# Designing a minibinder against a DUF892 family protein

The target is a DUF892 family protein from Mucilaginibacter, and the sequence used here may be just one domain of it.

Target sequence: METSNNISSLRQLLDEDSSRLISGEVQLKKGILEWMTRDTPFLFQSLMHRYLGKIENHICGLEEFCQEEQLLSLKDFNRIMNAFIEDINKKLSGCTSKQVKAACLYEGIREICYYKISAYQSAAAFAAAVGLNKAGQLFYQAVKDEKAIDEELSRMAEHDINLKTLAPLALAK

The binder is a 70-residue miniprotein, starting from: MEKIYLGKEYPDLILKFNEKYFDSFTPEQQEKYREFKREYEEQGGPGAEFSDELVRDLEEAIIEADRNER

The site includes a loop and helix spanning target residues D39 to H49, along with K98 and a stretch near the C-terminus. The starting binder meets it mainly with helices 1 and 3.

All structures and effects on binding here are computational judgments of a modelled interface, not measurements. Each mutant is built from, and compared with, the best design so far, called the reference. Substitutions always refer to the binder.

## 1. F17S

F17S is a far poorer predicted binder. In helix 1, F17 lies against target P41, F42 and Q45; with serine, the binder cannot be placed reliably. A small polar group probably cannot replace the ring's broad nonpolar surface.

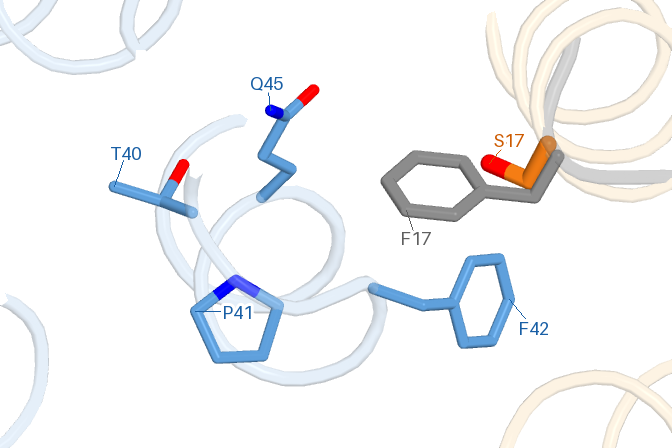
F17S laid onto the earlier pose beside target P41, F42 and Q45, with the old side chain gray, the new one orange and target residues blue. Only one of the repeated predictions is pictured each time, with dashes for its possible hydrogen bonds; a bond that most other predictions lack is treated as absent in the text.

## 2. L6Y

L6Y ranks about level with the reference. L6, in strand 1, touches target S46. Tyrosine also reaches L43, R50 and M156 and hydrogen-bonds to E152, yet these extra contacts bring no predicted benefit. Leucine stays.

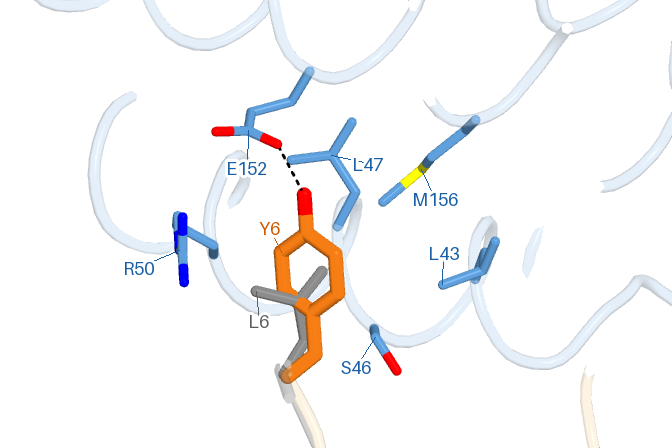
L6Y with target L43, S46, R50, E152 and M156.

## 3. L6V/E59D

L6V/E59D is predicted to impair binding. Originally L6 meets target S46, and E59, in helix 3, rests on F42; the mutant has no dependable pose. Both side chains become shorter and may fall out of reach, but their effects cannot be separated.

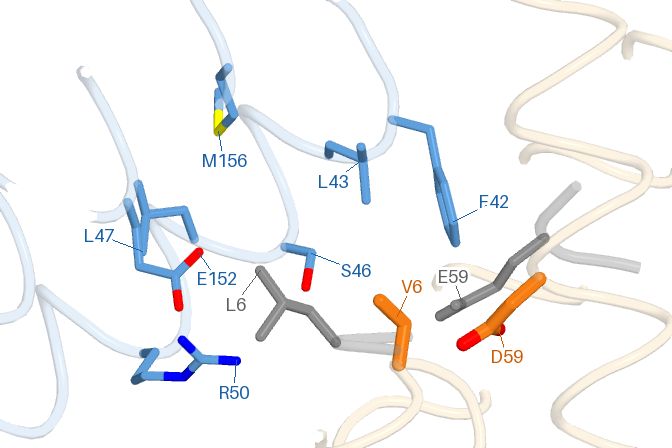
L6V/E59D with target F42, L43 and S46.

## 4. Y10T/L13F

Y10T/L13F comes out far behind in the prediction. In helix 1, Y10 contacts target H49 while L13 contacts F42 and Q45. The mutant's placement is uncertain. Removing one ring may leave a gap, and adding another may crowd the interface; either could be responsible.

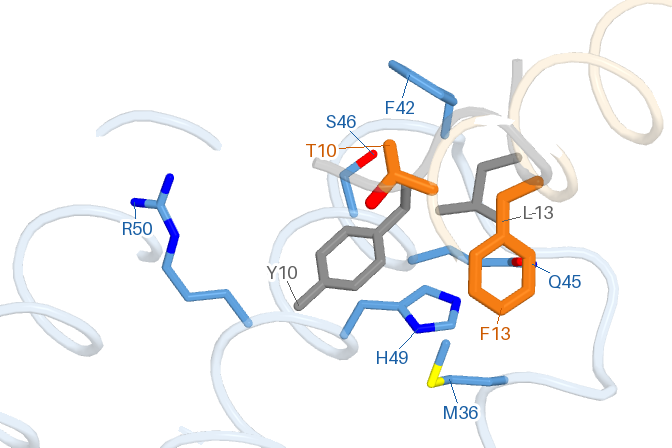
Y10T/L13F laid onto the earlier pose, with target F42, Q45 and H49.

## 5. D52P/I63V

D52P/I63V is a better predicted binder and becomes the reference. Both positions lie in helix 3, and the pose shifts. D52 had no consistent partner, whereas proline sits against target P168. V63 keeps isoleucine's contacts with F42 and L43 and adds L163.

Proline offers a nonpolar ring and is usually well tolerated near the start of a helix, while the smaller valine may let the helix settle differently. The credit belongs to the pair.

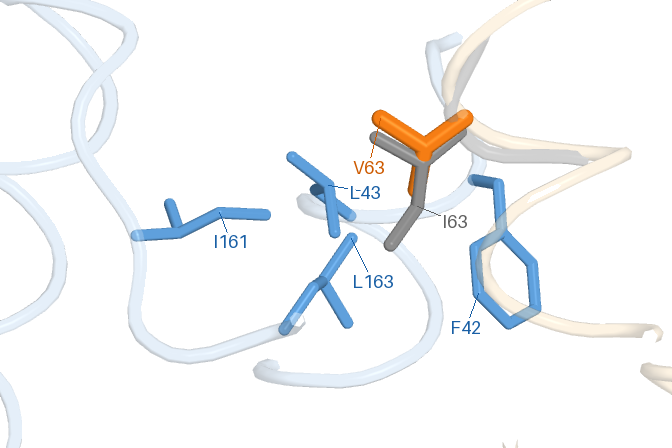
I63V with target F42, L43 and L163, the old binder laid onto the new pose.

## 6. D66W

D66W is predicted to destabilize the complex. D66, in helix 3, touches target P41, hydrogen-bonds to the F42 backbone and forms a salt bridge with K98. Tryptophan contacts P41 and K98, making a backbone hydrogen bond to the latter, but both of aspartate's polar interactions vanish and the pose moves. An exposed backbone NH is probably better served by a carboxylate than by a bulky ring.

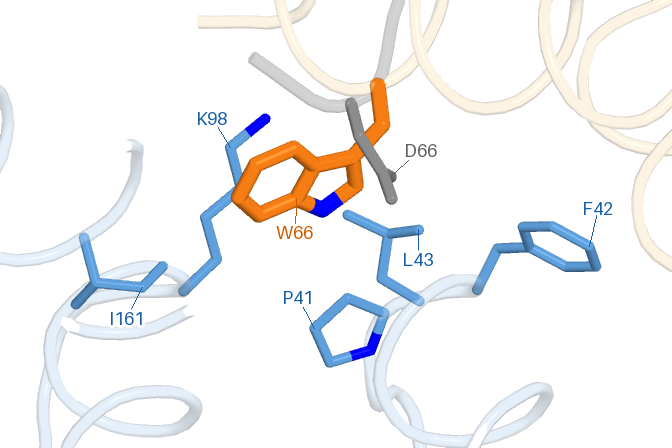
D66W with target P41, F42 and K98.

## 7. N18A/D66E

N18A/D66E ranks higher, and both substitutions carry forward. Position 18, in helix 1, has no lasting target contact before or after, though alanine generally favors helices. E66 retains the P41 contact and the hydrogen bond to the F42 backbone, and now also leans on F42.

Its salt bridge to K98 is gone, as is the hydrogen bond from binder K16 to target Q45. Together with D66W, this suggests that the backbone bond matters more than the salt bridge, although D66E is not tested alone.

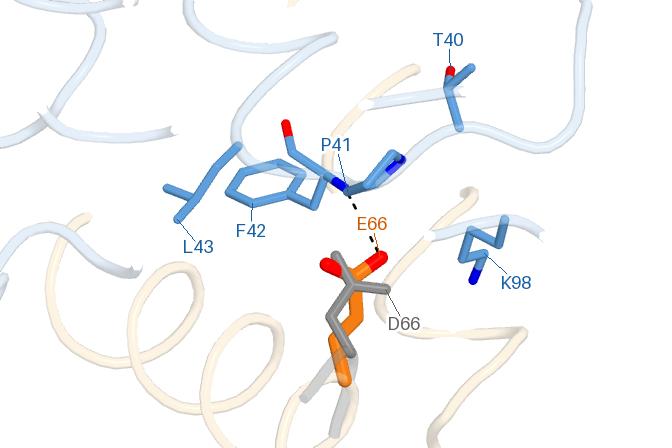
D66E with target P41, F42 and K98.

## 8. L13A

L13A comes out behind in the prediction. L13 lies against target Q45, which alanine only grazes. The binder shifts, bringing its Y10 onto target F42 and breaking the salt bridge from its K20 to target D39. Leucine's bulk probably helps seat helix 1.

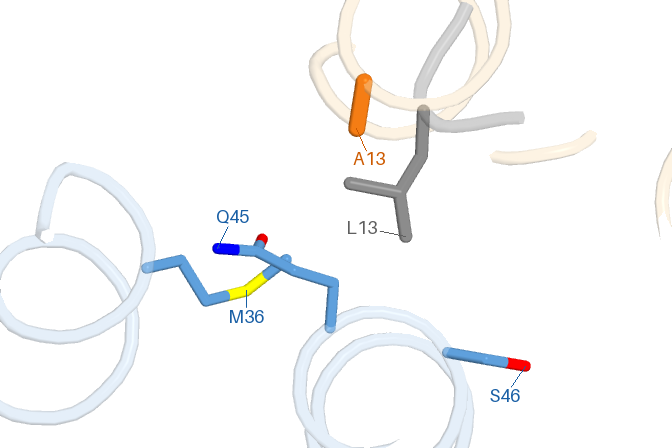
L13A with target M36, Q45 and S46.

## 9. I62M

I62M is a poorer predicted binder. Both side chains, in helix 3, contact target F42, so the contacts alone do not explain the result. The pose does change, and flexible methionine may support it less well than branched isoleucine.

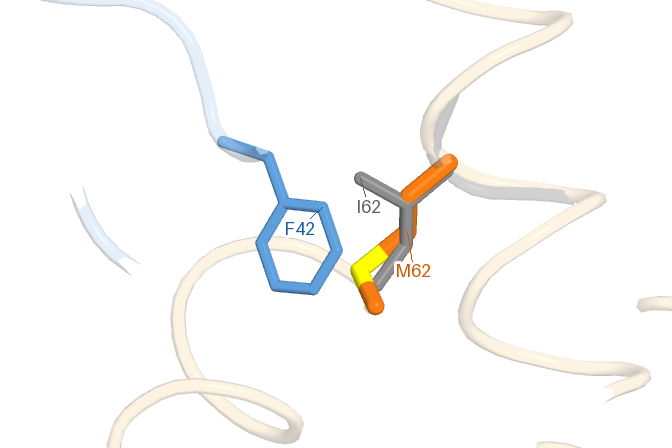
I62M with target F42, the old binder laid onto the new pose.

## 10. E59S/E60P

E59S/E60P is predicted to impair binding severely. E59 now spans target F42, P168 and L169 and hydrogen-bonds to the L169 backbone, while E60 touches L163. Serine merely brushes F42, and proline has no regular partner. The pose shifts and binder K20 loses target D39.

The lost reach at position 59 is one plausible cause. Another is proline in the middle of helix 3, where it cannot donate a backbone hydrogen bond.

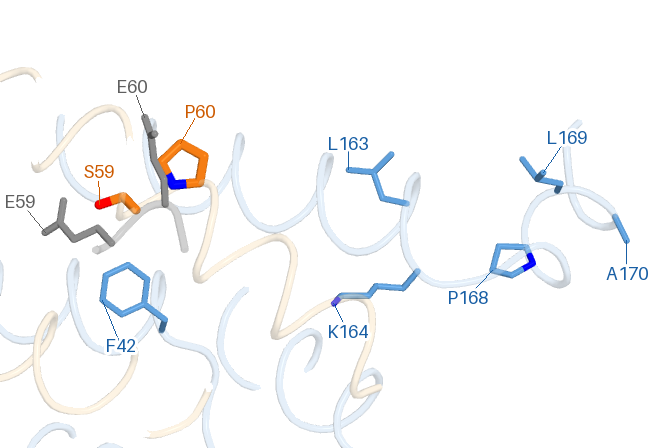
E59S/E60P with target F42, L163, P168 and L169.

## 11. P11M

P11M is predicted to improve binding and gives the new reference. Neither residue consistently touches the target, though binder I4 gains a contact with target P168. The effect is presumably indirect: replacing proline may relax helix 1 and alter how the neighboring strand sits.

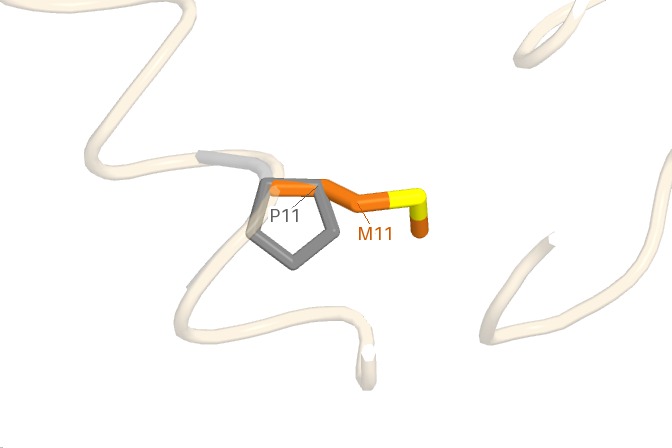
P11M, with no target residue close enough to draw.

## 12. I14Q/R56N

I14Q/R56N ranks far lower. Q14, in helix 1, still meets target F42, but puts a polar amide where isoleucine offered hydrocarbon. In helix 3, R56 rests on target L166, a contact that asparagine lacks.

The binder repositions: its I4 leaves target P168 and L171, and its Y10 loses a hydrogen bond to S46. New contacts from Y10 to F42 and E59 to L43 apparently do not compensate. Either substitution could drive the decline.

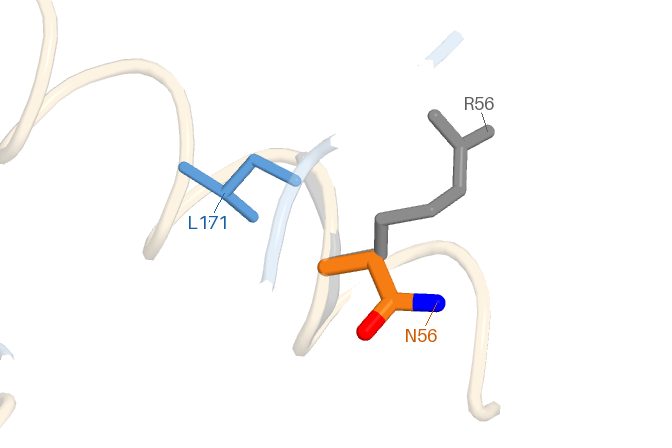
R56N with target L171, the old binder laid onto the new pose.

## 13. K20R/R56K

K20R/R56K is predicted to destabilize the complex despite conserving both charges. In helix 1, R20 behaves like lysine, pairing with target D39 while lying near the like-charged K98. K56 loses target L166; binder I4 also loses P168 and L171, and Y10 loses A170. Arginine's reach at position 56 may matter, but K20R cannot be ruled out.

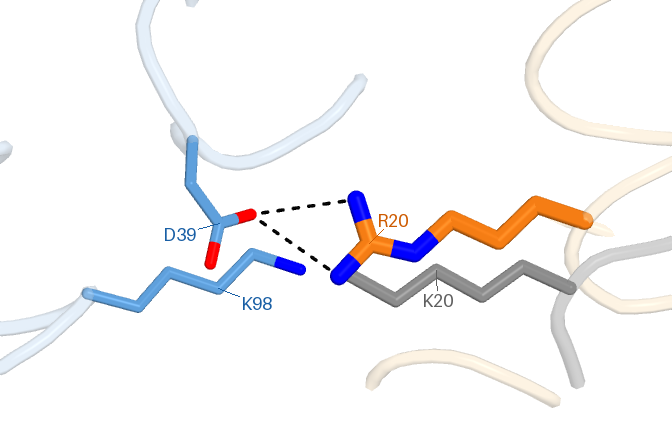
K20R with target D39 and K98.

## 14. F50L

F50L leaves predicted binding essentially unchanged and is not kept. Position 50, in strand 2, makes no persistent target contact with either side chain. The same I4 and Y10 contacts disappear as in the previous mutant, so their loss alone probably does not explain that result, nor their presence the gain from P11M.

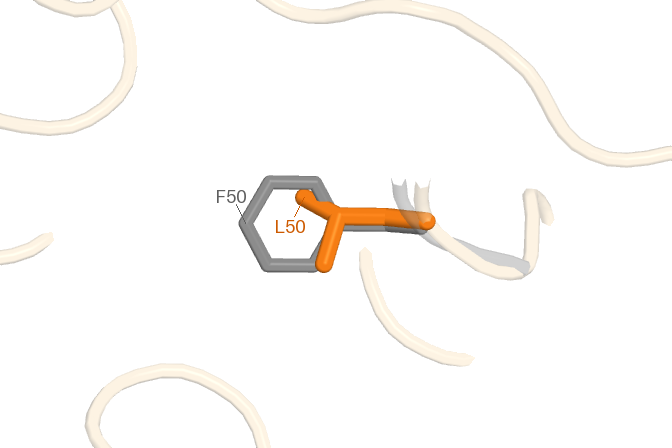
F50L with the old binder laid onto the new pose and no target residue close enough to draw.

## 15. L6F/F17Y

L6F/F17Y is a much poorer predicted binder. L6 only skims target A170, and F6 has no stable contact. Y17 keeps target F42 and Q45 but trades the P41 contact for a hydrogen bond to the T40 backbone. Binder I4 loses target P168, and V63 loses F42.

Since position 6 earlier tolerated a ring, suspicion falls on the hydroxyl of Y17, which may disturb a close nonpolar fit. That earlier test used a different pose, however.

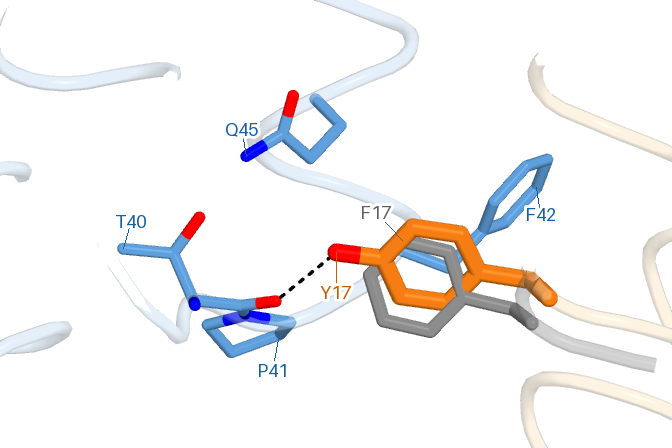
F17Y with target T40, P41, F42 and Q45.

## The final design

The best design is mutant 11, carrying P11M/N18A/D52P/I63V/D66E. It ranks far higher than the start, and its interface is predicted with confidence.

Final sequence: MEKIYLGKEYMDLILKFAEKYFDSFTPEQQEKYREFKREYEEQGGPGAEFSPELVRDLEEAIVEAERNER

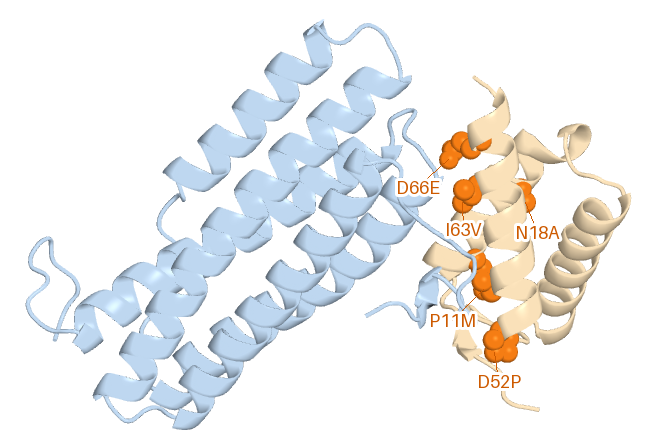
The final complex, with the target pale blue, the binder pale orange and side chains that differ from the start as orange spheres.

## What this target wants

The predictions favor a nonpolar cradle around target F42, built from binder L13, I14, F17, I62 and V63. Single substitutions support phenylalanine at 17, leucine at 13 and isoleucine at 62. Beside this core, they favor long acidic side chains, with E59 and E66 hydrogen-bonding to the target backbone at L169 and F42.

Helix 3 also follows the target's C-terminal stretch, with P52 on P168, R56 on L166 and V63 on L163. At the edges, binder Y10 meets target S46 and H49, while binder K20 and E69 pair with target D39 and K98. Evidence for these positions comes from paired substitutions or from contacts alone. Away from the interface, methionine is preferred to proline at 11.

The predictions argue against small or polar residues in the cradle and tryptophan at 66, and more tentatively against shortening 56 or 59 and placing proline mid-helix. An added contact is not, by itself, a sign of better predicted binding.